Target, an IraD/Gp25-like domain-containing protein from Cellvibrionaceae: MQGMNAETGKALNGIEHLKQSIHDILSTPVGTRVMRRSYGSRLMYLLDQPMNAYLIATIQAAVVEALDHYESRIKLNRVVVDNTADGRVDLTIEGFYVPDRRVIRLENITIRPG

Starting nanobody (VHH): QVQLQESGGGLVQPGGSLRLSCAASGSIGSIIGMGWYRQTPGNQRELVATIFHDGRTTYADSLKGRFTISRENAENTVYLQMNSLKPEDTAIYYCKYVGSRSPTVLLVYWGQGTQVTVSS

Computed backbone of the complex, before any changes:
Amino acid sequence: MQGMNAETGKALNGIEHLKQSIHDILSTPVGTRVMRRSYGSRLMYLLDQPMNAYLIATIQAAVVEALDHYESRIKLNRVVVDNTADGRVDLTIEGFYVPDRRVIRLENITIRPG
Amino acid sequence: QVQLQESGGGLVQPGGSLRLSCAASGSIGSIIGMGWYRQTPGNQRELVATIFHDGRTTYADSLKGRFTISRENAENTVYLQMNSLKPEDTAIYYCKYVGSRSPTVLLVYWGQGTQVTVSS
Repeated sequence: MQGMNAETGKALNGIEHLKQSIHDILSTPVGTRVMRRSYGSRLMYLLDQPMNAYLIATIQAAVVEALDHYESRIKLNRVVVDNTADGRVDLTIEGFYVPDRRVIRLENITIRPG
Repeated sequence: QVQLQESGGGLVQPGGSLRLSCAASGSIGSIIGMGWYRQTPGNQRELVATIFHDGRTTYADSLKGRFTISRENAENTVYLQMNSLKPEDTAIYYCKYVGSRSPTVLLVYWGQGTQVTVSS
């Protein structure tokens, strides 16, 4: 489905739509969607815990779990946790973008409580 | 480097069972998760099941109840128990390893695949 880029008026096809989808999946607490209770990620439940190496690994696992399940357009290669302050997580996600058959890097994916 | 060795594939009759195995070795690092994907010709690899470092599991919705992923305690080996197999389950099954060499960076490795054929 082709969307529209609000900034330029161009189609929100491809990577911009992917980034919006990733943000929606990761920002949706699992169990909260009425028609699909498994949709979303566990990431939102992790944001209030003390940050350490184990929590960072758990955040990365939550991203892998959610995107492998709900976003088939990207095949993940790397998940970088850039920042974990003030109840938020900043992510950089890198992977193979299937429609364009190339590796892409999505920066500034910020996940925070609503 | 991480090396993945899949085994347990083969030919089975409808209604039968198979158990796939995947052992990770080499410069493993910290495991984030391991899992199974499958692929038929002309299609994308699709998720079958994943088990994460904290023991949680995830399954493709359509396969829940017939397939079970498990891990040996303190080992880098995962298993996929496949019961009540159907011809639609015929595919190449790939092991996926997700690890970390640093606290902020994931690395993803894939096995070479093992063929599962359900005859009929």

The site comprised a helical face of the target, from Y54 to H69, and a strand from K75 to V81. Initially, binder CDR1, CDR2 and framework residues met the helix, while CDR3 also reached the strand. Binder R56 and K96 formed salt bridges with target E65 and D68, respectively. Numbering is sequential along each chain, not by an antibody scheme. All structures were modeled, so every effect on binding is a prediction rather than a measurement.

In round 1, D54W and S100I sharply reduced predicted binding relative to the starting design, which remained the incumbent (the best so far). Binder D54 had only grazed target Y54 and T58, and binder S100 target Q60. Bulkier side chains may not have fitted there, but the variant could not be placed reliably.

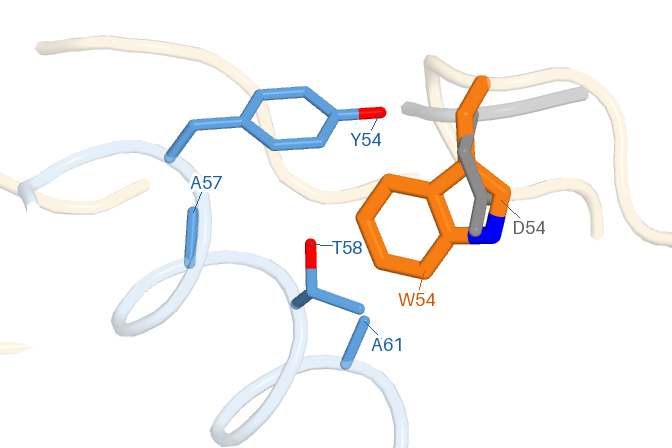
D54W overlaid on the earlier pose near target Y54, A57, T58 and A61, with the old side chain gray, the new orange and target residues blue. Throughout, dashed lines are the polar contacts of just the one model drawn; the description keeps to bonds found in a majority of the models.

In round 2, H53F and T58S improved predicted binding and were carried forward. Binder F53 kept the histidine's packing against target Y54, A57 and T58 and added A61, plausibly because a nonpolar ring suited this patch. Binder S58 kept the hydrogen bond to target E65 and exchanged packing on H69 for a hydrogen bond. Either edit could have produced the gain.

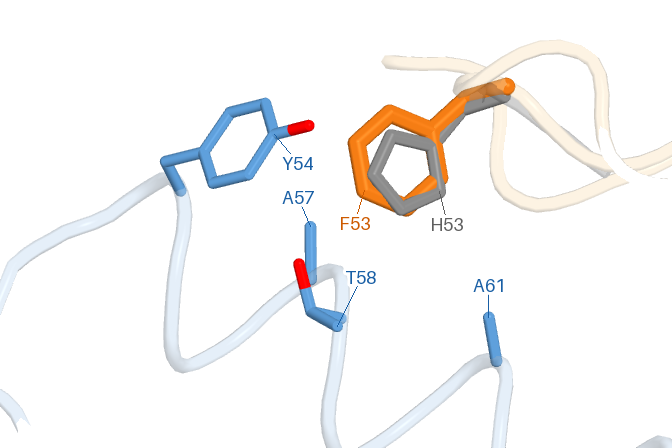
H53F beside target Y54, A57, T58 and A61.

Round 3 combined D54F, S100K and L106E, and computed binding fell steeply. No reliable complex emerged. Binder positions 54 and 100 had been peripheral, whereas L106 had rested against target Q60, N77, R78 and V79. Burying a charge there may have been costly.

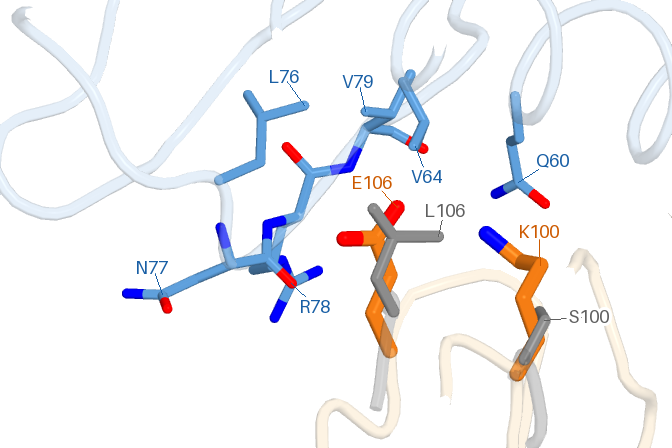
L106E and S100K overlaid on the earlier pose near target Q60, V64 and L76 to V79.

With F53S and S58R in round 4, the model judged binding far less likely. It found no dependable pose. Serine probably could not replace the ring's packing on the target helix, and arginine may have crowded target E65 and H69.

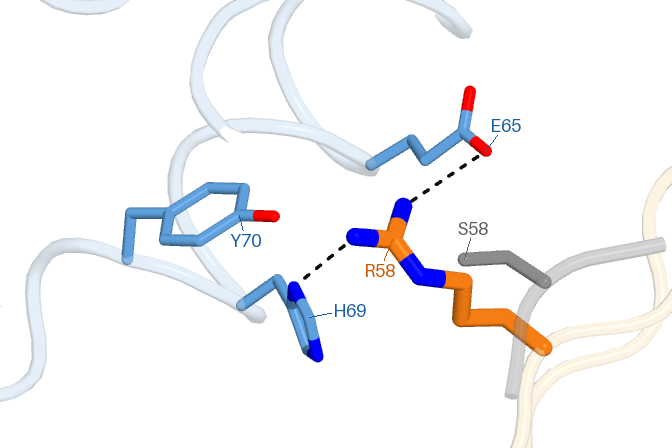
S58R beside target E65, H69 and Y70.

In round 5, F53T and S58N greatly reduced predicted binding. The pose was again unresolved. Both this variant and the previous one put a small polar residue in place of binder F53, suggesting a need for the ring, although both also removed the serine bonded to target E65 and H69.

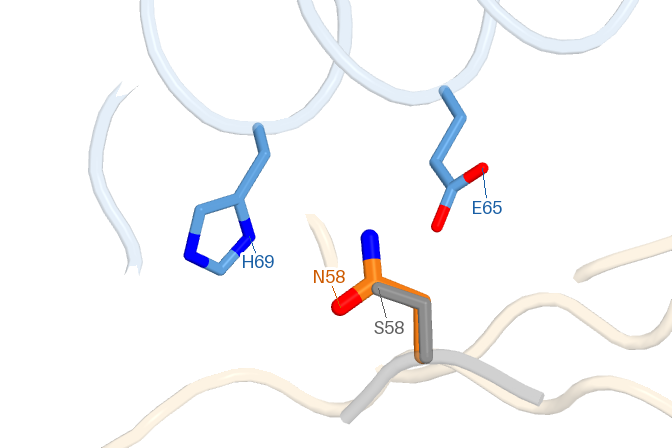
S58N beside target E65 and H69.

Round 6 introduced P103R and V105T, and computed binding went up, giving a new incumbent. Binder R103 retained the backbone hydrogen bond to target Q60 and added packing on A53 and I56, presumably through its longer side chain. Binder T105 only brushed target R78, where valine had packed, while binder S100 gained a hydrogen bond to target Q60.

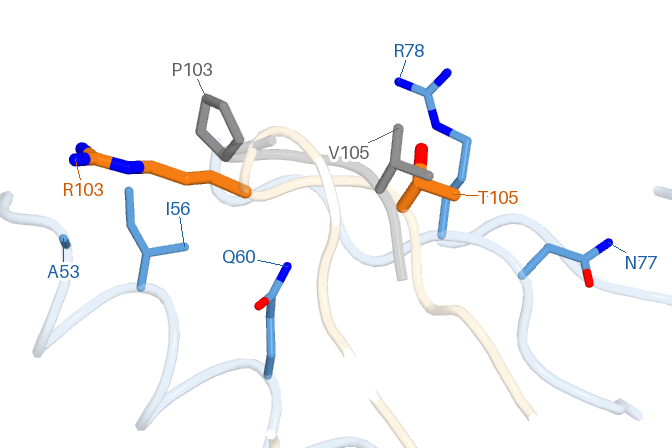
P103R and V105T with target A53, I56, Q60, N77 and R78.

In round 7, S58N and R103H lowered computed binding substantially. Binder N58 bonded to target E65 but no longer to H69, and binder H103 made no lasting contact. Several other hydrogen bonds disappeared, including one between the backbones of binder T104 and target V79, so both loops may have been unsettled.

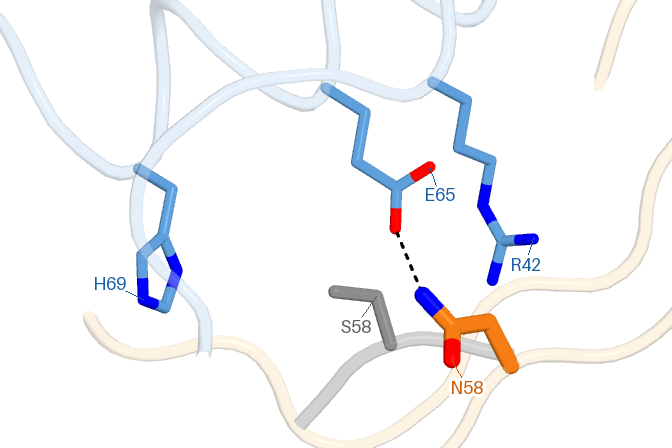
S58N with target R42, E65 and H69.

G33L and V108I, in round 8, left predicted binding much reduced. Both added packing, binder L33 on target A61 and binder I108 on target L76 and N77. However, binder I32 and F53 lost part of their contact with the helix, suggesting that the leucine displaced its neighbors.

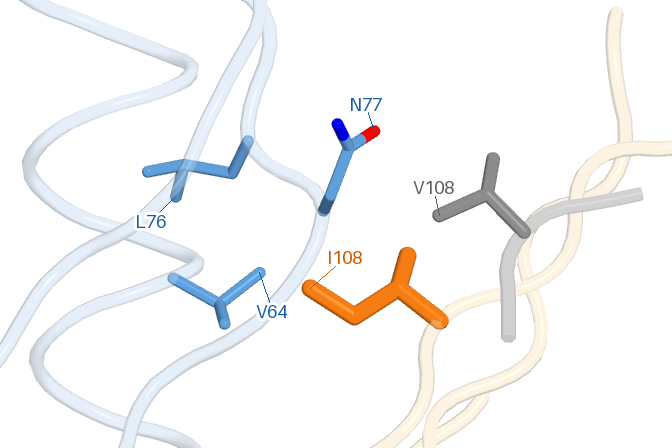
V108I with target V64, L76 and N77.

Round 9 paired G99Q with V108I; predicted binding improved, and both were kept. Where valine had skimmed target L76, binder I108 packed against target L76, N77 and R78 and formed a backbone hydrogen bond with N77. Binder Q99 made no stable contact, though an indirect effect remained possible. The result pointed to G33L as the likelier liability in round 8.

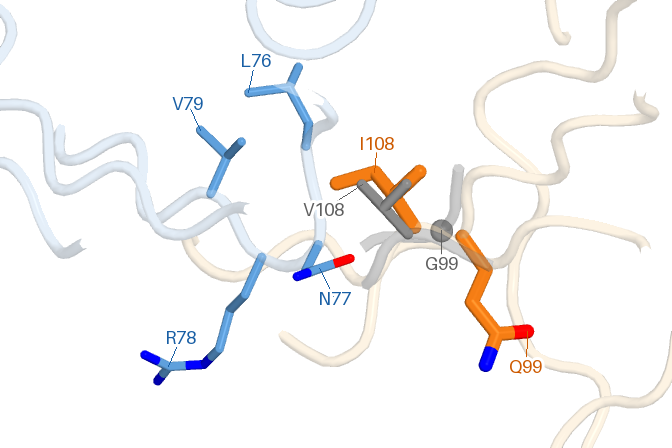
V108I and G99Q near target L76 to V79, with the old binder overlaid on the new pose.

In round 10, S102G and T104S made binding less likely, by the model. Binder G102 lost a marginal contact with target Q60, and the backbone pairing of binder position 104 shifted from target V81 to V79. Binder L107 and I108 also came off target R78. A more flexible loop may have aligned less well with the strand.

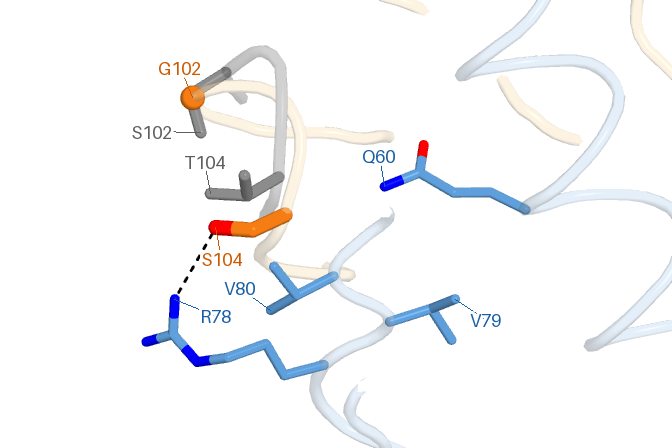
T104S and S102G near target Q60 and R78 to V80, with the old binder overlaid on the new pose.

Round 11 brought G33L, V98G and L107E, which raised computed binding and entered the incumbent. Binder E107 replaced packing on target R78 with a salt bridge. Binder L33 took over the contact with target V64 from binder V98. Removing that valine may have made room that the leucine lacked in round 8, although no edit was tested alone.

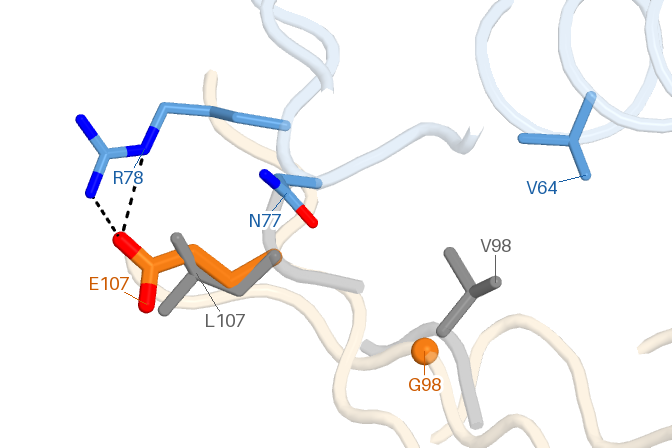
L107E and V98G with target V64, N77 and R78.

After I32Y and T104E in round 12, computed binding dropped sharply. Binder Y32 lost the isoleucine's packing on target A57, whereas binder E104 preserved the backbone bonds to target Q60 and V81. The ring may have been too large, or the glutamate repelled by target D82.

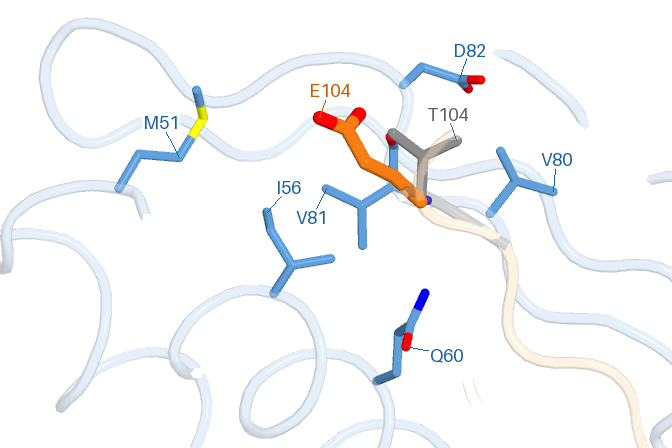
T104E with target I56, Q60, V81 and D82.

In round 13, R56N and S58Y reduced predicted binding. Binder N56 gave up the salt bridge to target E65, and binder Y58 leaned on that glutamate instead of bonding to target H69. These polar losses apparently outweighed any relief from removing a positive charge near target R42.

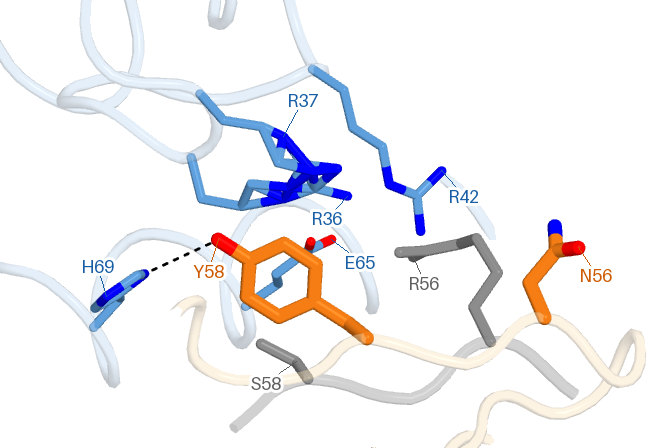
S58Y and R56N with target R42, E65 and H69.

Round 14 tested I32L and F53I, and computed binding went down. Binder L32 still packed against target A57, but binder I53 held none of the ring's contacts with target Y54, A57 and T58. Hydrophobicity alone therefore seemed insufficient at that position.

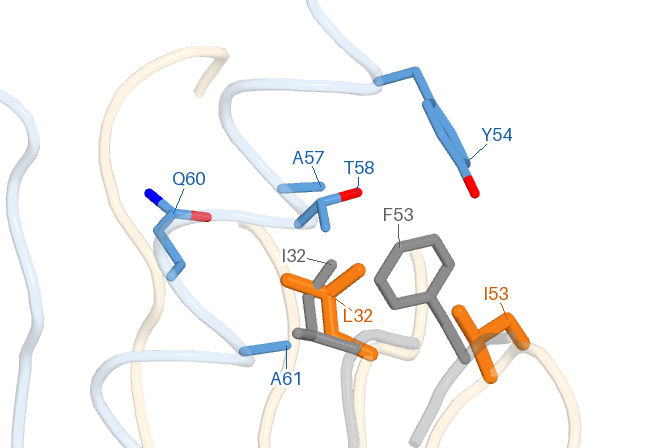
I32L and F53I with target Y54, A57, T58, Q60 and A61.

L33A and T104Q left predicted binding essentially unchanged in round 15 and were not retained. Binder A33 scarcely reached target V64, while binder Q104 added a hydrogen bond to the backbone of target V81. The salt bridge from binder E107 was lost, but binder F52 gained packing on target V64, so the changes may have balanced.

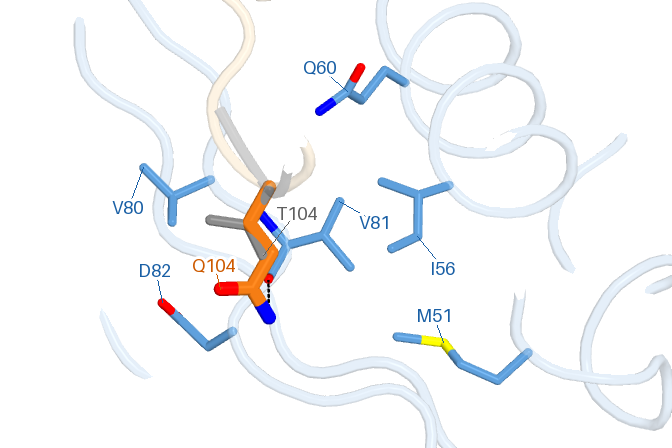
T104Q with target I56, Q60, V81 and D82.

In round 16, F53I, R56D and L106P made the design far less likely to bind, by the model. No credible pose was obtained, and each edit had a plausible cost. Isoleucine removed the ring, aspartate put a like charge near target E65, and proline lacked the amide hydrogen for backbone pairing with target V79.

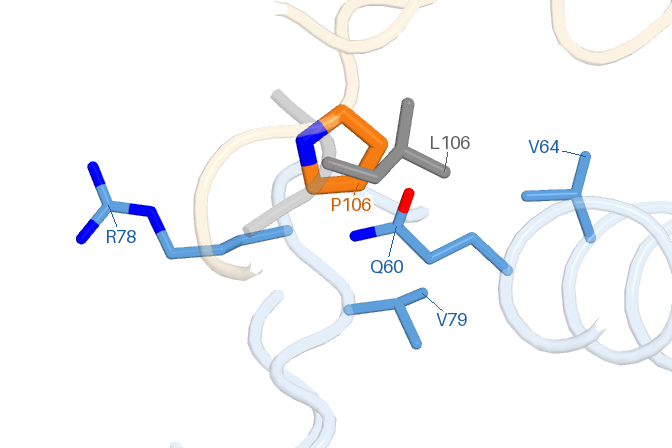
L106P with target Q60, V64, R78 and V79.

With R101A and R103P in round 17, computed binding held about level, and the incumbent stood. Neither residue at binder position 101 engaged the target, and both at 103 only grazed target I56. The arginine packing seen in round 6 had already faded, which probably explained the tolerance.

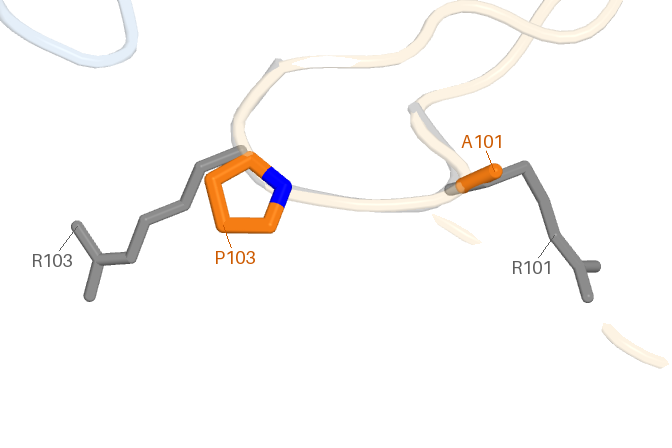
R103P and R101A, with no target residue near enough to be drawn.

In round 18, S58P and T105M made no appreciable difference to predicted binding and were not adopted. Binder P58 traded the hydrogen bond to target H69 for packing on E65, suggesting that the bond was dispensable. Binder M105 lay against target R78 and V80, as threonine had.

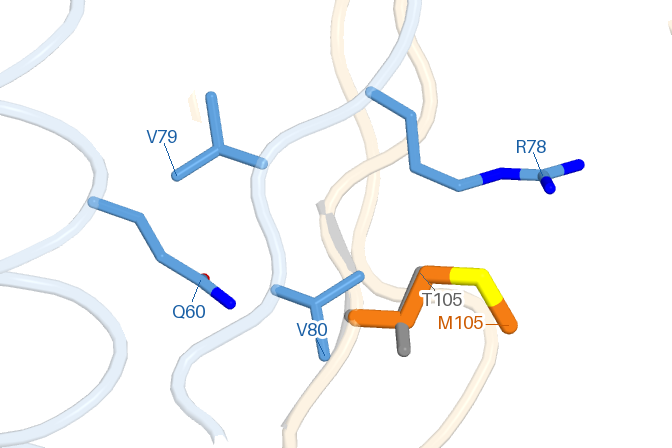
T105M with target Q60 and R78 to V80.

The best design overall was that of round 11, carrying G33L, H53F, T58S, V98G, G99Q, P103R, V105T, L107E and V108I. Its interface was modeled with confidence, and its predicted binding far exceeded that of the start.

Final sequence: QVQLQESGGGLVQPGGSLRLSCAASGSIGSIILMGWYRQTPGNQRELVATIFFDGRTSYADSLKGRFTISRENAENTVYLQMNSLKPEDTAIYYCKYGQSRSRTTLEIYWGQGTQVTVSS

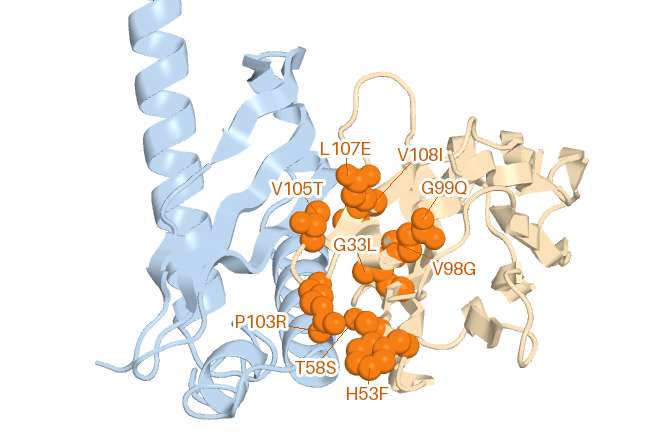
The final complex, with the target pale blue, the binder pale orange and side chains that differ from the start as orange spheres.

Overall, the predictions favored a binder that covered both helix and strand. Against the helix, they favored phenylalanine at binder position 53 for target Y54, A57 and T58, supported by binder F52, an aliphatic residue at 32 and a compact one at 58. Binder R56 and K96 supplied positive charges for target E65 and D68. Leucine at binder position 33 was favored only in a combination that included glycine at 98.

Along the strand, the preferred CDR3 paired its backbone at 104, 106 and 108 with target V81, V79 and N77. It had hydrophobic side chains at 106 and 108 and a glutamate at 107 facing target R78, while binder positions 101 and 105 appeared permissive. Changes to avoid in the binder, all inferred from combined edits, were loss of the ring at 53 or the positive charge at 56, aromatic bulk at 32 or 54, arginine, asparagine or tyrosine at 58, and glutamate or proline at 106.